Scientist: How does a binder grip a surface where acidic side chains sit among prolines and aromatic rings? That is the problem at this site on the bacterial tautomerase PptA.

The target sequence is: MPHVDIKCFPRELTDEQKTALAADITEVLIRHLNSKESAVSVALTQVEPDAWQAVWDSEIAPQMAQLIKQPGYSM

The starting nanobody is: QVQLQESGGGLVQAGGSLRLSCAASGSTSRFDYTGWYRQAPGKLRELVAAIHGNGPTMYADSVKGRFTISRDNAKNTVYLQMNSLKAEDTAVYYCNAWLKIRGTWYEYWGQGTQVTVSS

The two are predicted to dock like this:
Amino acid sequence: MPHVDIKCFPRELTDEQKTALAADITEVLIRHLNSKESAVSVALTQVEPDAWQAVWDSEIAPQMAQLIKQPGYSM
Amino acid sequence: QVQLQESGGGLVQAGGSLRLSCAASGSTSRFDYTGWYRQAPGKLRELVAAIHGNGPTMYADSVKGRFTISRDNAKNTVYLQMNSLKAEDTAVYYCNAWLKIRGTWYEYWGQGTQVTVSS
């Protein structure tokens, strides 16, 4: 039952762009995690630039060693 | 019409310094985020440094300790002080800024300025 929560700066995305993004992520999870398509959920959360510090402090920095892909930046 | 105008790029020897400037025109407000990105030939554009409207800064690991981002609110200008330059810093440097106007976010990019570091 994979769930993906994408956090990014605000940007204008069409429904087609969102659908394509979700399809690509779903395909990656099917391939690597042996997930069924129906078991995957993908959320897209837009985060204001001034609020990114909270994402860093709560979700990135505390688990840096456990991330399977680490950021090339620090705050 | 908001526009970002980059300056300060050029050719410099390894170990040298440059200061890049990003001046904003057409804005009546301080940006909520201003950042420097760079792109070398054949590579993806990457974050170098950024400064948020409320003060916090970001640095790419590859430049931390060598580069300093700062802001002069009176001039509506963001600077990138680049010290101890390396050949690997050779790239086009782009200014990026975000501004929220009446609940809507707007993103702006400059045209880029070339930085070339020779050995």

Colleague: That nanobody has no reliably predicted pose. Every structure and effect on binding here comes from computation, not experiment. Numbering is sequential along each chain, rather than by an antibody scheme.

Scientist: The first trial is H52L, in the binder's CDR2. Is it a gain, a loss or neutral for binding?

Colleague: A predicted gain, so it becomes the running best. Leu52 rests against the target's Pro49. A nonpolar side chain plausibly suits that ring, though without a dependable starting pose I can't say what histidine does there.

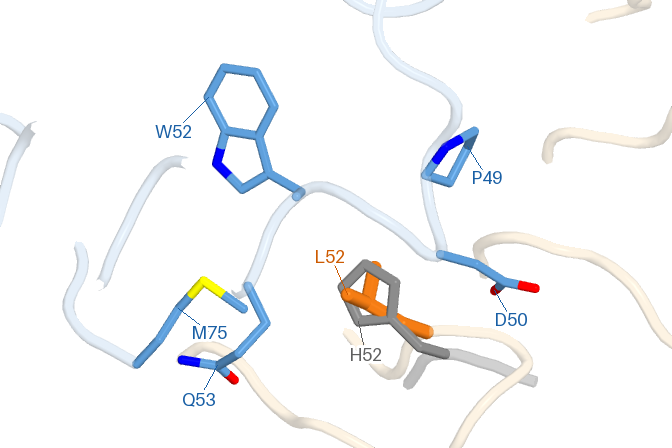
H52L is shown near the target's Pro49, Trp52 and Met75, with the old side chain gray, the new one orange and target residues blue. Throughout, dashed lines are the polar contacts of just the one model drawn; the text counts only contacts that most of the models share.

Scientist: What is the binding consequence of T104R, in CDR3?

Colleague: None is predicted, so Thr104 stays. Threonine only grazes the target's Glu12, while arginine forms a salt bridge with it. The cost of taking both charges out of water may cancel their attraction.

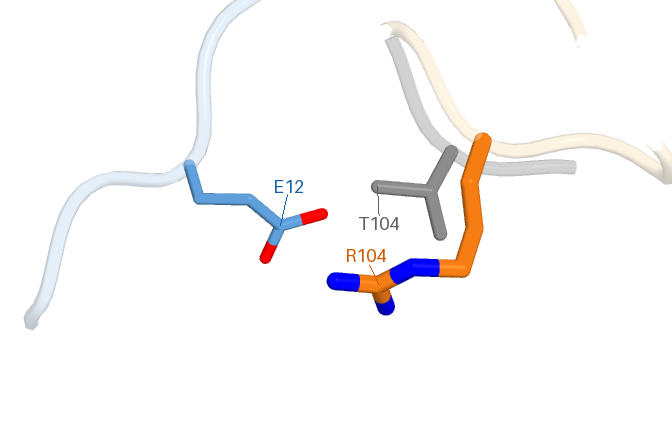
T104R is shown with the target's Glu12.

Scientist: Does D32Q, in CDR1, enhance binding?

Colleague: Yes, in the prediction, and it carries forward. Asp32 touches the target's Pro49 but puts a negative charge near its Asp50. Gln32 contacts both and hydrogen-bonds to the Asp50 backbone, apparently trading repulsion for attraction. The binder's Glu107 also gains a salt bridge to the target's Arg11.

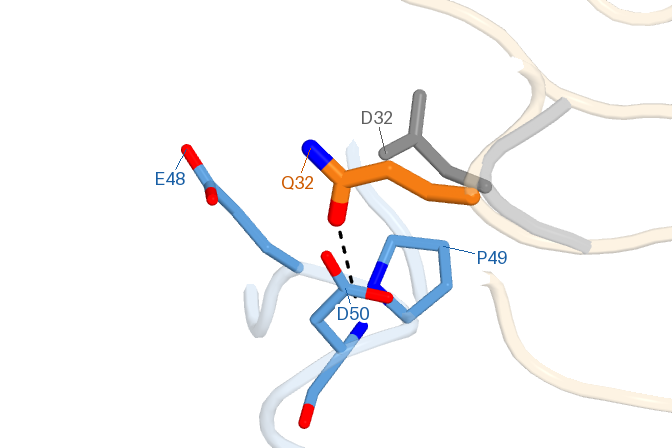
D32Q is shown with the target's Glu48, Pro49 and Asp50.

Scientist: Would you say Q32E pushes affinity up or down?

Colleague: Down, as modelled, so Gln32 remains. Glutamate has nearly the same shape and still touches the target's Pro49, but it cannot donate the hydrogen bond, and it puts a like charge back beside Asp50.

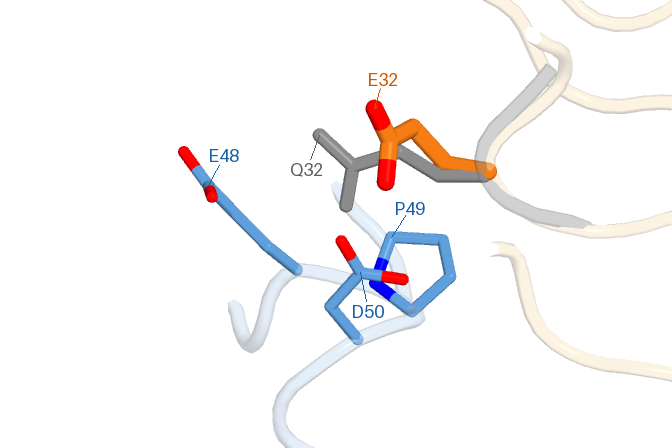
Q32E appears beside the target's Glu48, Pro49 and Asp50.

Scientist: How would you label N54Q, in CDR2: gain, loss or neutral?

Colleague: Neutral, by prediction, and Asn54 stays. Gln54 keeps its backbone hydrogen bond to the target's Asp50 but loses asparagine's bond to that residue's backbone. Salt bridges from the binder's Arg30 and Glu107 to the target's Asp50 and Arg11, respectively, also disappear. The contacts don't explain why this costs so little.

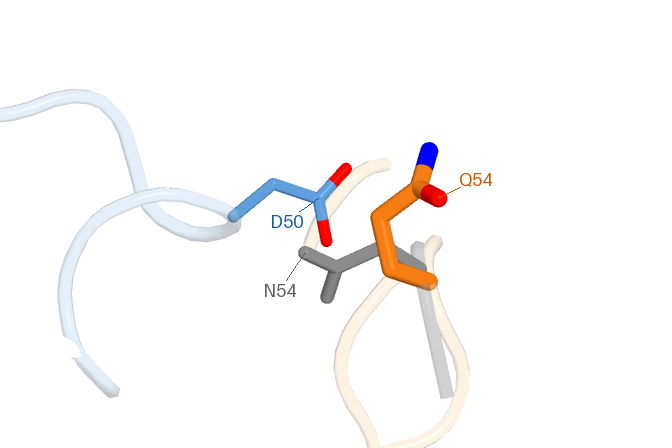
N54Q is shown with the target's Asp50.

Scientist: Give me a verdict on the effect of Y59K, also in CDR2.

Colleague: None, as computed, so Tyr59 is retained. Either residue makes a backbone-to-backbone hydrogen bond with the target's Ser74, which probably explains why the side chain matters little. The binder's Glu107 loses its salt bridge here too.

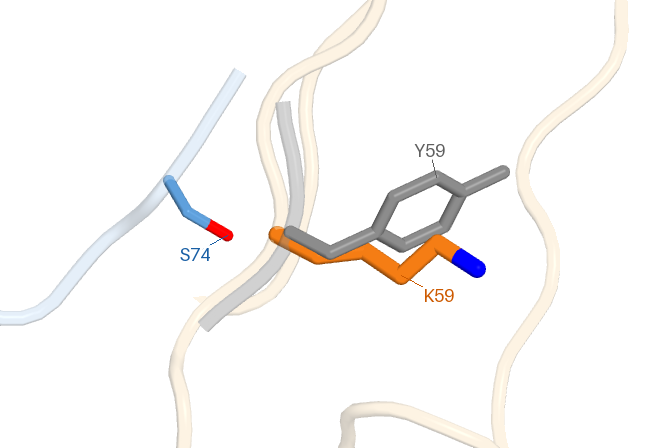
Y59K is shown with the target's Ser74.

Scientist: Does Y33W, in CDR1, strengthen binding?

Colleague: No, predicted binding weakens, and Tyr33 stays. Both rings lie against the target's Phe9 and Pro49. With tryptophan, however, the binder's Met58 loses contact with the target's Trp52, and the Glu107 bridge goes. The larger ring may disturb its neighbours in this setting.

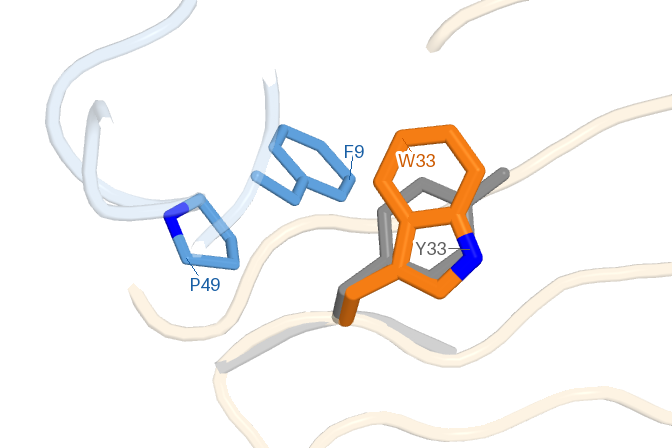
Y33W is shown with the target's Phe9 and Pro49.

Scientist: Which way does L52V move affinity?

Colleague: Down, in the model, so Leu52 is kept. Valine still touches the target's Pro49, but the binder's Arg30 and Gln32 both lose their hold on the target's Asp50. The shorter, beta-branched side chain may change how the neighbouring loop sits.

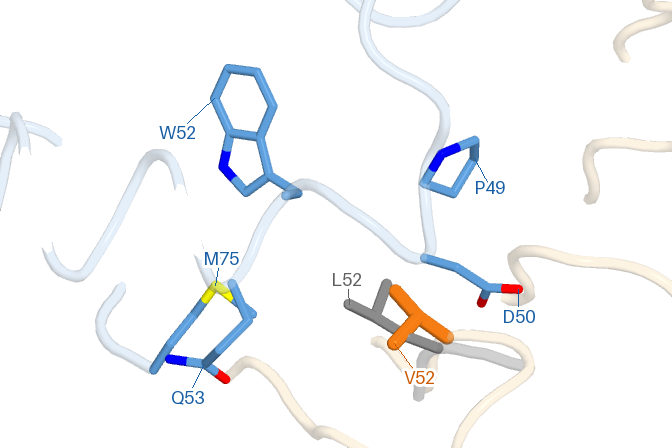
L52V appears near the target's Pro49, Asp50 and Trp52.

Scientist: Take W98L and I101L together, in CDR3. Gain, loss or neutral?

Colleague: A computed gain, and both join the running best. Trp98 touches the target's Phe9, Pro10 and Arg11, whereas Leu98 touches only Phe9. Position 101 has no lasting contact before or after. The binder's Trp105 gains a backbone hydrogen bond to the target's Glu12, while the Glu107 bridge is lost. The loop may settle better, but neither mutation can take the credit alone.

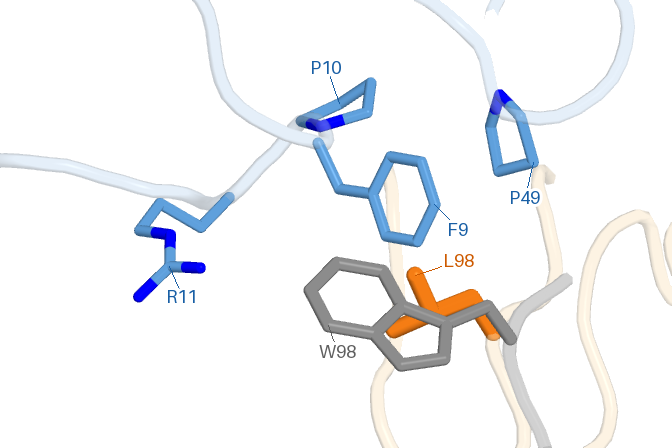
W98L is shown with the target's Phe9, Pro10, Arg11 and Pro49.

Scientist: How would you sum up Q32D combined with L98W?

Colleague: Decline, and a large one in the prediction, so neither is kept. In the running best, Gln32 hydrogen-bonds to the target's Glu48 as well as the Asp50 backbone. Asp32 gives up both bonds and brings a like charge near Asp50. Trp98 adds contact with the target's Pro10, but the binder's Trp105 loses its backbone bond. Both reversions could contribute.

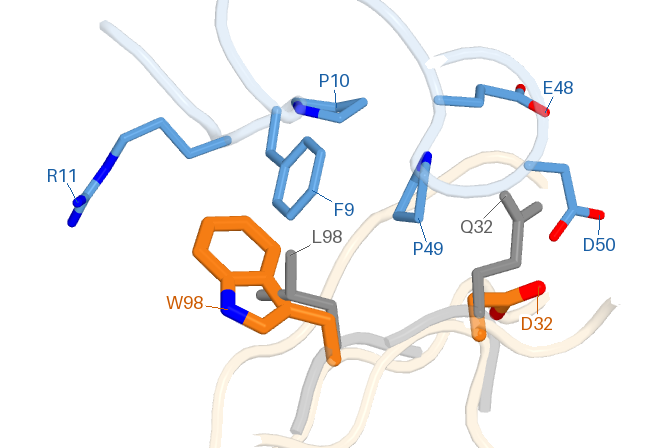
Q32D and L98W appear with the target's Phe9, Pro10, Glu48 and Asp50.

Scientist: Does Y59Q improve binding?

Colleague: No, predicted binding is essentially unaltered, and Tyr59 stays. The backbone bond to the target's Ser74 persists. The binder's Asp61 gains some contact with the target's Gly72, without evident benefit.

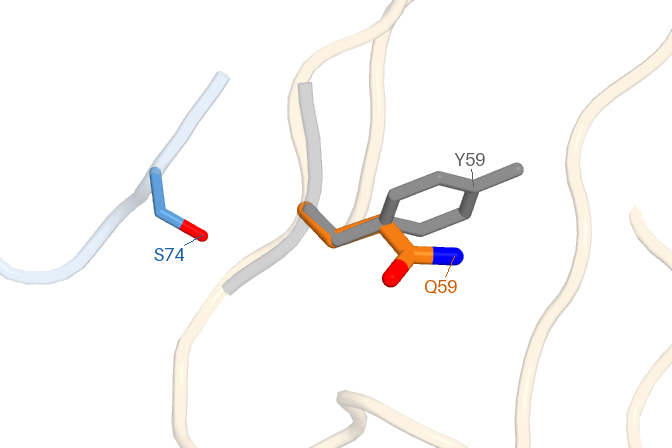
Y59Q is shown with the target's Ser74.

Scientist: What is your view of Q32D with W105V: affinity up or down?

Colleague: Far down, as modelled, so the running best stands. Asp32 again swaps hydrogen bonds for a like charge near the target's Asp50. Trp105 covers the target's Pro10, Glu48 and Pro49, while valine reaches only Pro10, though it keeps the backbone bond to Glu12. The binder's Lys100 gains contact with Glu48, and its Thr104 parts from Glu12. Repulsion and lost surface may both matter, but this trial cannot separate them.

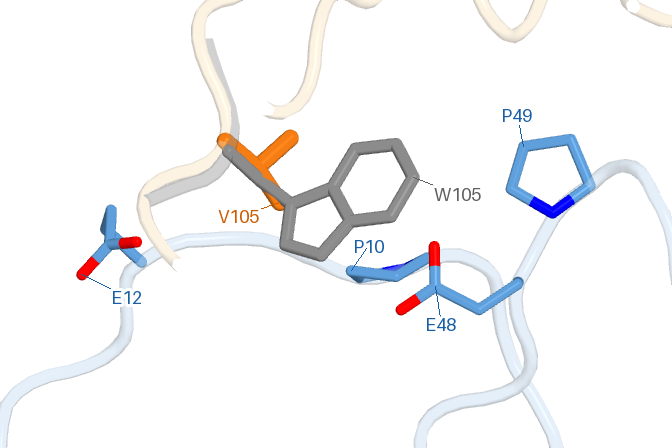
W105V is shown with the target's Pro10, Glu12, Glu48 and Pro49.

Scientist: Is Y59F a gain, a loss or neutral?

Colleague: Neutral in the prediction, and it isn't adopted. Removing the hydroxyl leaves the backbone bond to the target's Ser74 intact. As with lysine and glutamine, the main chain seems to do the work.

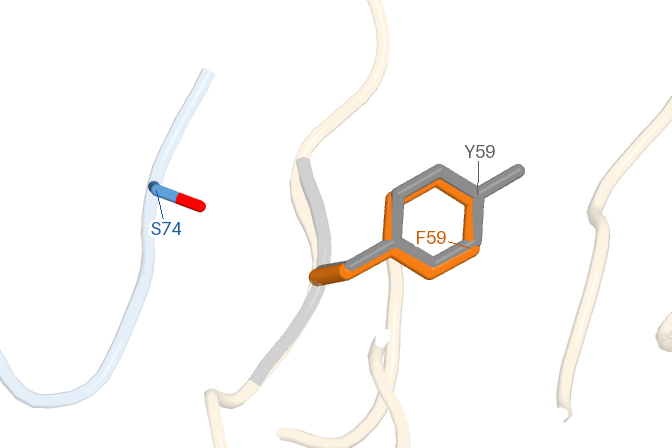
Y59F appears beside the target's Ser74.

Scientist: What effect does Y33W have when paired with L52F?

Colleague: None, as computed, so Tyr33 and Leu52 remain. Trp33 keeps the contacts with the target's Phe9 and Pro49, and Phe52 reaches beyond Pro49 to Phe9, Trp52 and Met75. The binder's Asp61 also gains contact with the target's Gly72. However, the binder's Leu47 and Met58 part from the target's Tyr73 and Trp52, respectively, and its Asn54 loses a backbone bond to Asp50. The gains and losses may cancel.

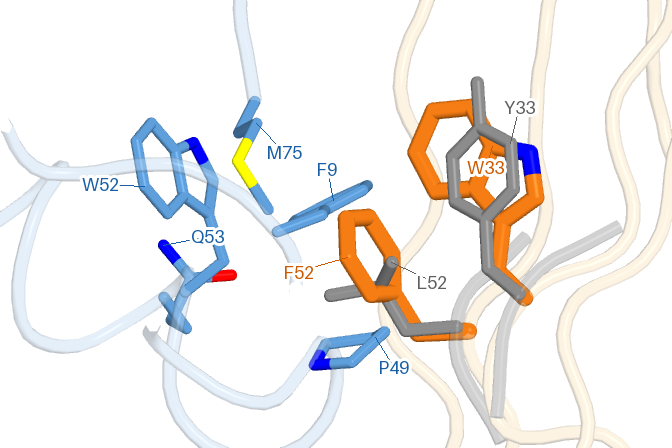
L52F and Y33W are shown with the target's Phe9, Pro49, Trp52 and Met75.

Scientist: Does Y33H enhance binding?

Colleague: No, it reduces predicted binding and is dropped. Histidine still meets the target's Phe9 and Pro49, and the binder's Leu98 even gains contact with Pro49, so the contacts don't explain the loss. Perhaps a smaller, more polar ring suits this nonpolar patch less well.

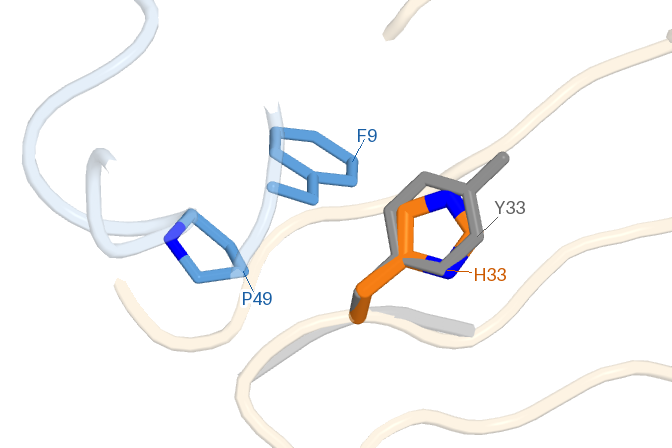
Y33H appears with the target's Phe9 and Pro49.

Scientist: Do you expect K100M, in CDR3, to raise or lower affinity?

Colleague: Lower it, according to the prediction, so Lys100 stays. Lysine forms a salt bridge with the target's Glu48, while uncharged methionine finds no stable partner. The binder's Gln32 also loses its hydrogen bonds to Glu48 and Asp50, suggesting that the bridge supports a wider polar network.

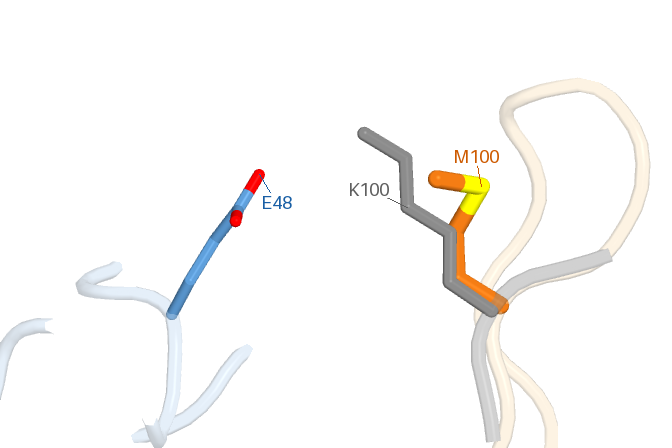
K100M is shown with the target's Glu48.

Scientist: And Q32E on the present running best: gain, loss or neutral?

Colleague: Neutral, as predicted here, and Gln32 is retained. Glutamate still touches the target's Pro49, but loses the hydrogen bonds to Glu48 and Asp50 and sits near the latter's charge. The contacts don't explain why the earlier penalty is absent. The cost evidently varies with the rest of the binder, which now carries Leu98 and Leu101.

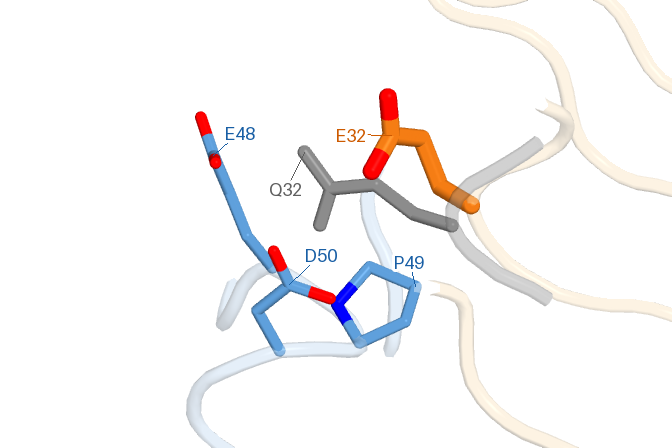
Q32E is shown with the target's Glu48, Pro49 and Asp50.

Scientist: Which design comes out best overall?

Colleague: The one carrying H52L, D32Q, W98L and I101L. Its predicted binding is far better than the starting design's, with moderate confidence in the modelled interface.

Its sequence is: QVQLQESGGGLVQAGGSLRLSCAASGSTSRFQYTGWYRQAPGKLRELVAAILGNGPTMYADSVKGRFTISRDNAKNTVYLQMNSLKAEDTAVYYCNALLKLRGTWYEYWGQGTQVTVSS

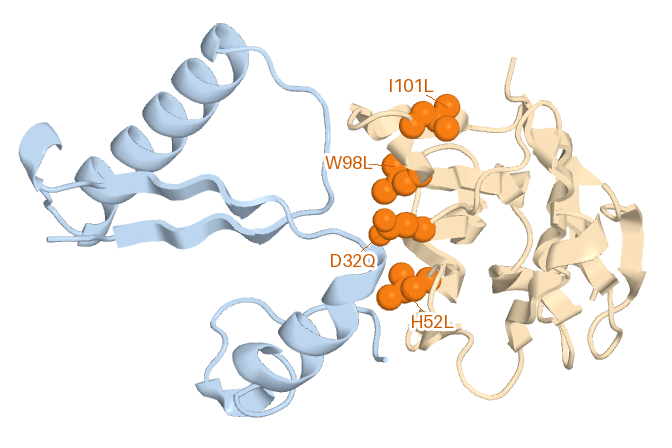
The whole final complex is shown with the target pale blue, the binder pale orange and side chains that differ from the start as orange spheres.

Scientist: So what does this target want from a binder?

Colleague: The predictions favor nonpolar contact with the target's Phe9 and Pro49, flanked by polar partners for its Glu48 and Asp50. On the binder, that means leucine at 52, tyrosine at 33, a neutral hydrogen-bond donor such as glutamine at 32, and a positive side chain at 100. Leu98, Leu101 and the broad ring of Trp105 belong to the favored arrangement, though their evidence comes only from paired mutations.

The binder's Arg30 and Asn54 also engage the target's Asp50, and its Met58 lies against the target's Trp52, Tyr73 and Met75. Binder positions 59 and 61 pair through the backbone with the target's Ser74 and Gly72, and 59 accepts varied side chains.

The predictions argue against aspartate at 32, and less consistently against glutamate. They also disfavor valine or histidine at 52, histidine or a lone change to tryptophan at 33, and methionine in place of the charge at 100. Extra contacts alone are not enough: neither a new salt bridge at 104 nor larger rings at 33 and 52 together improve predicted binding.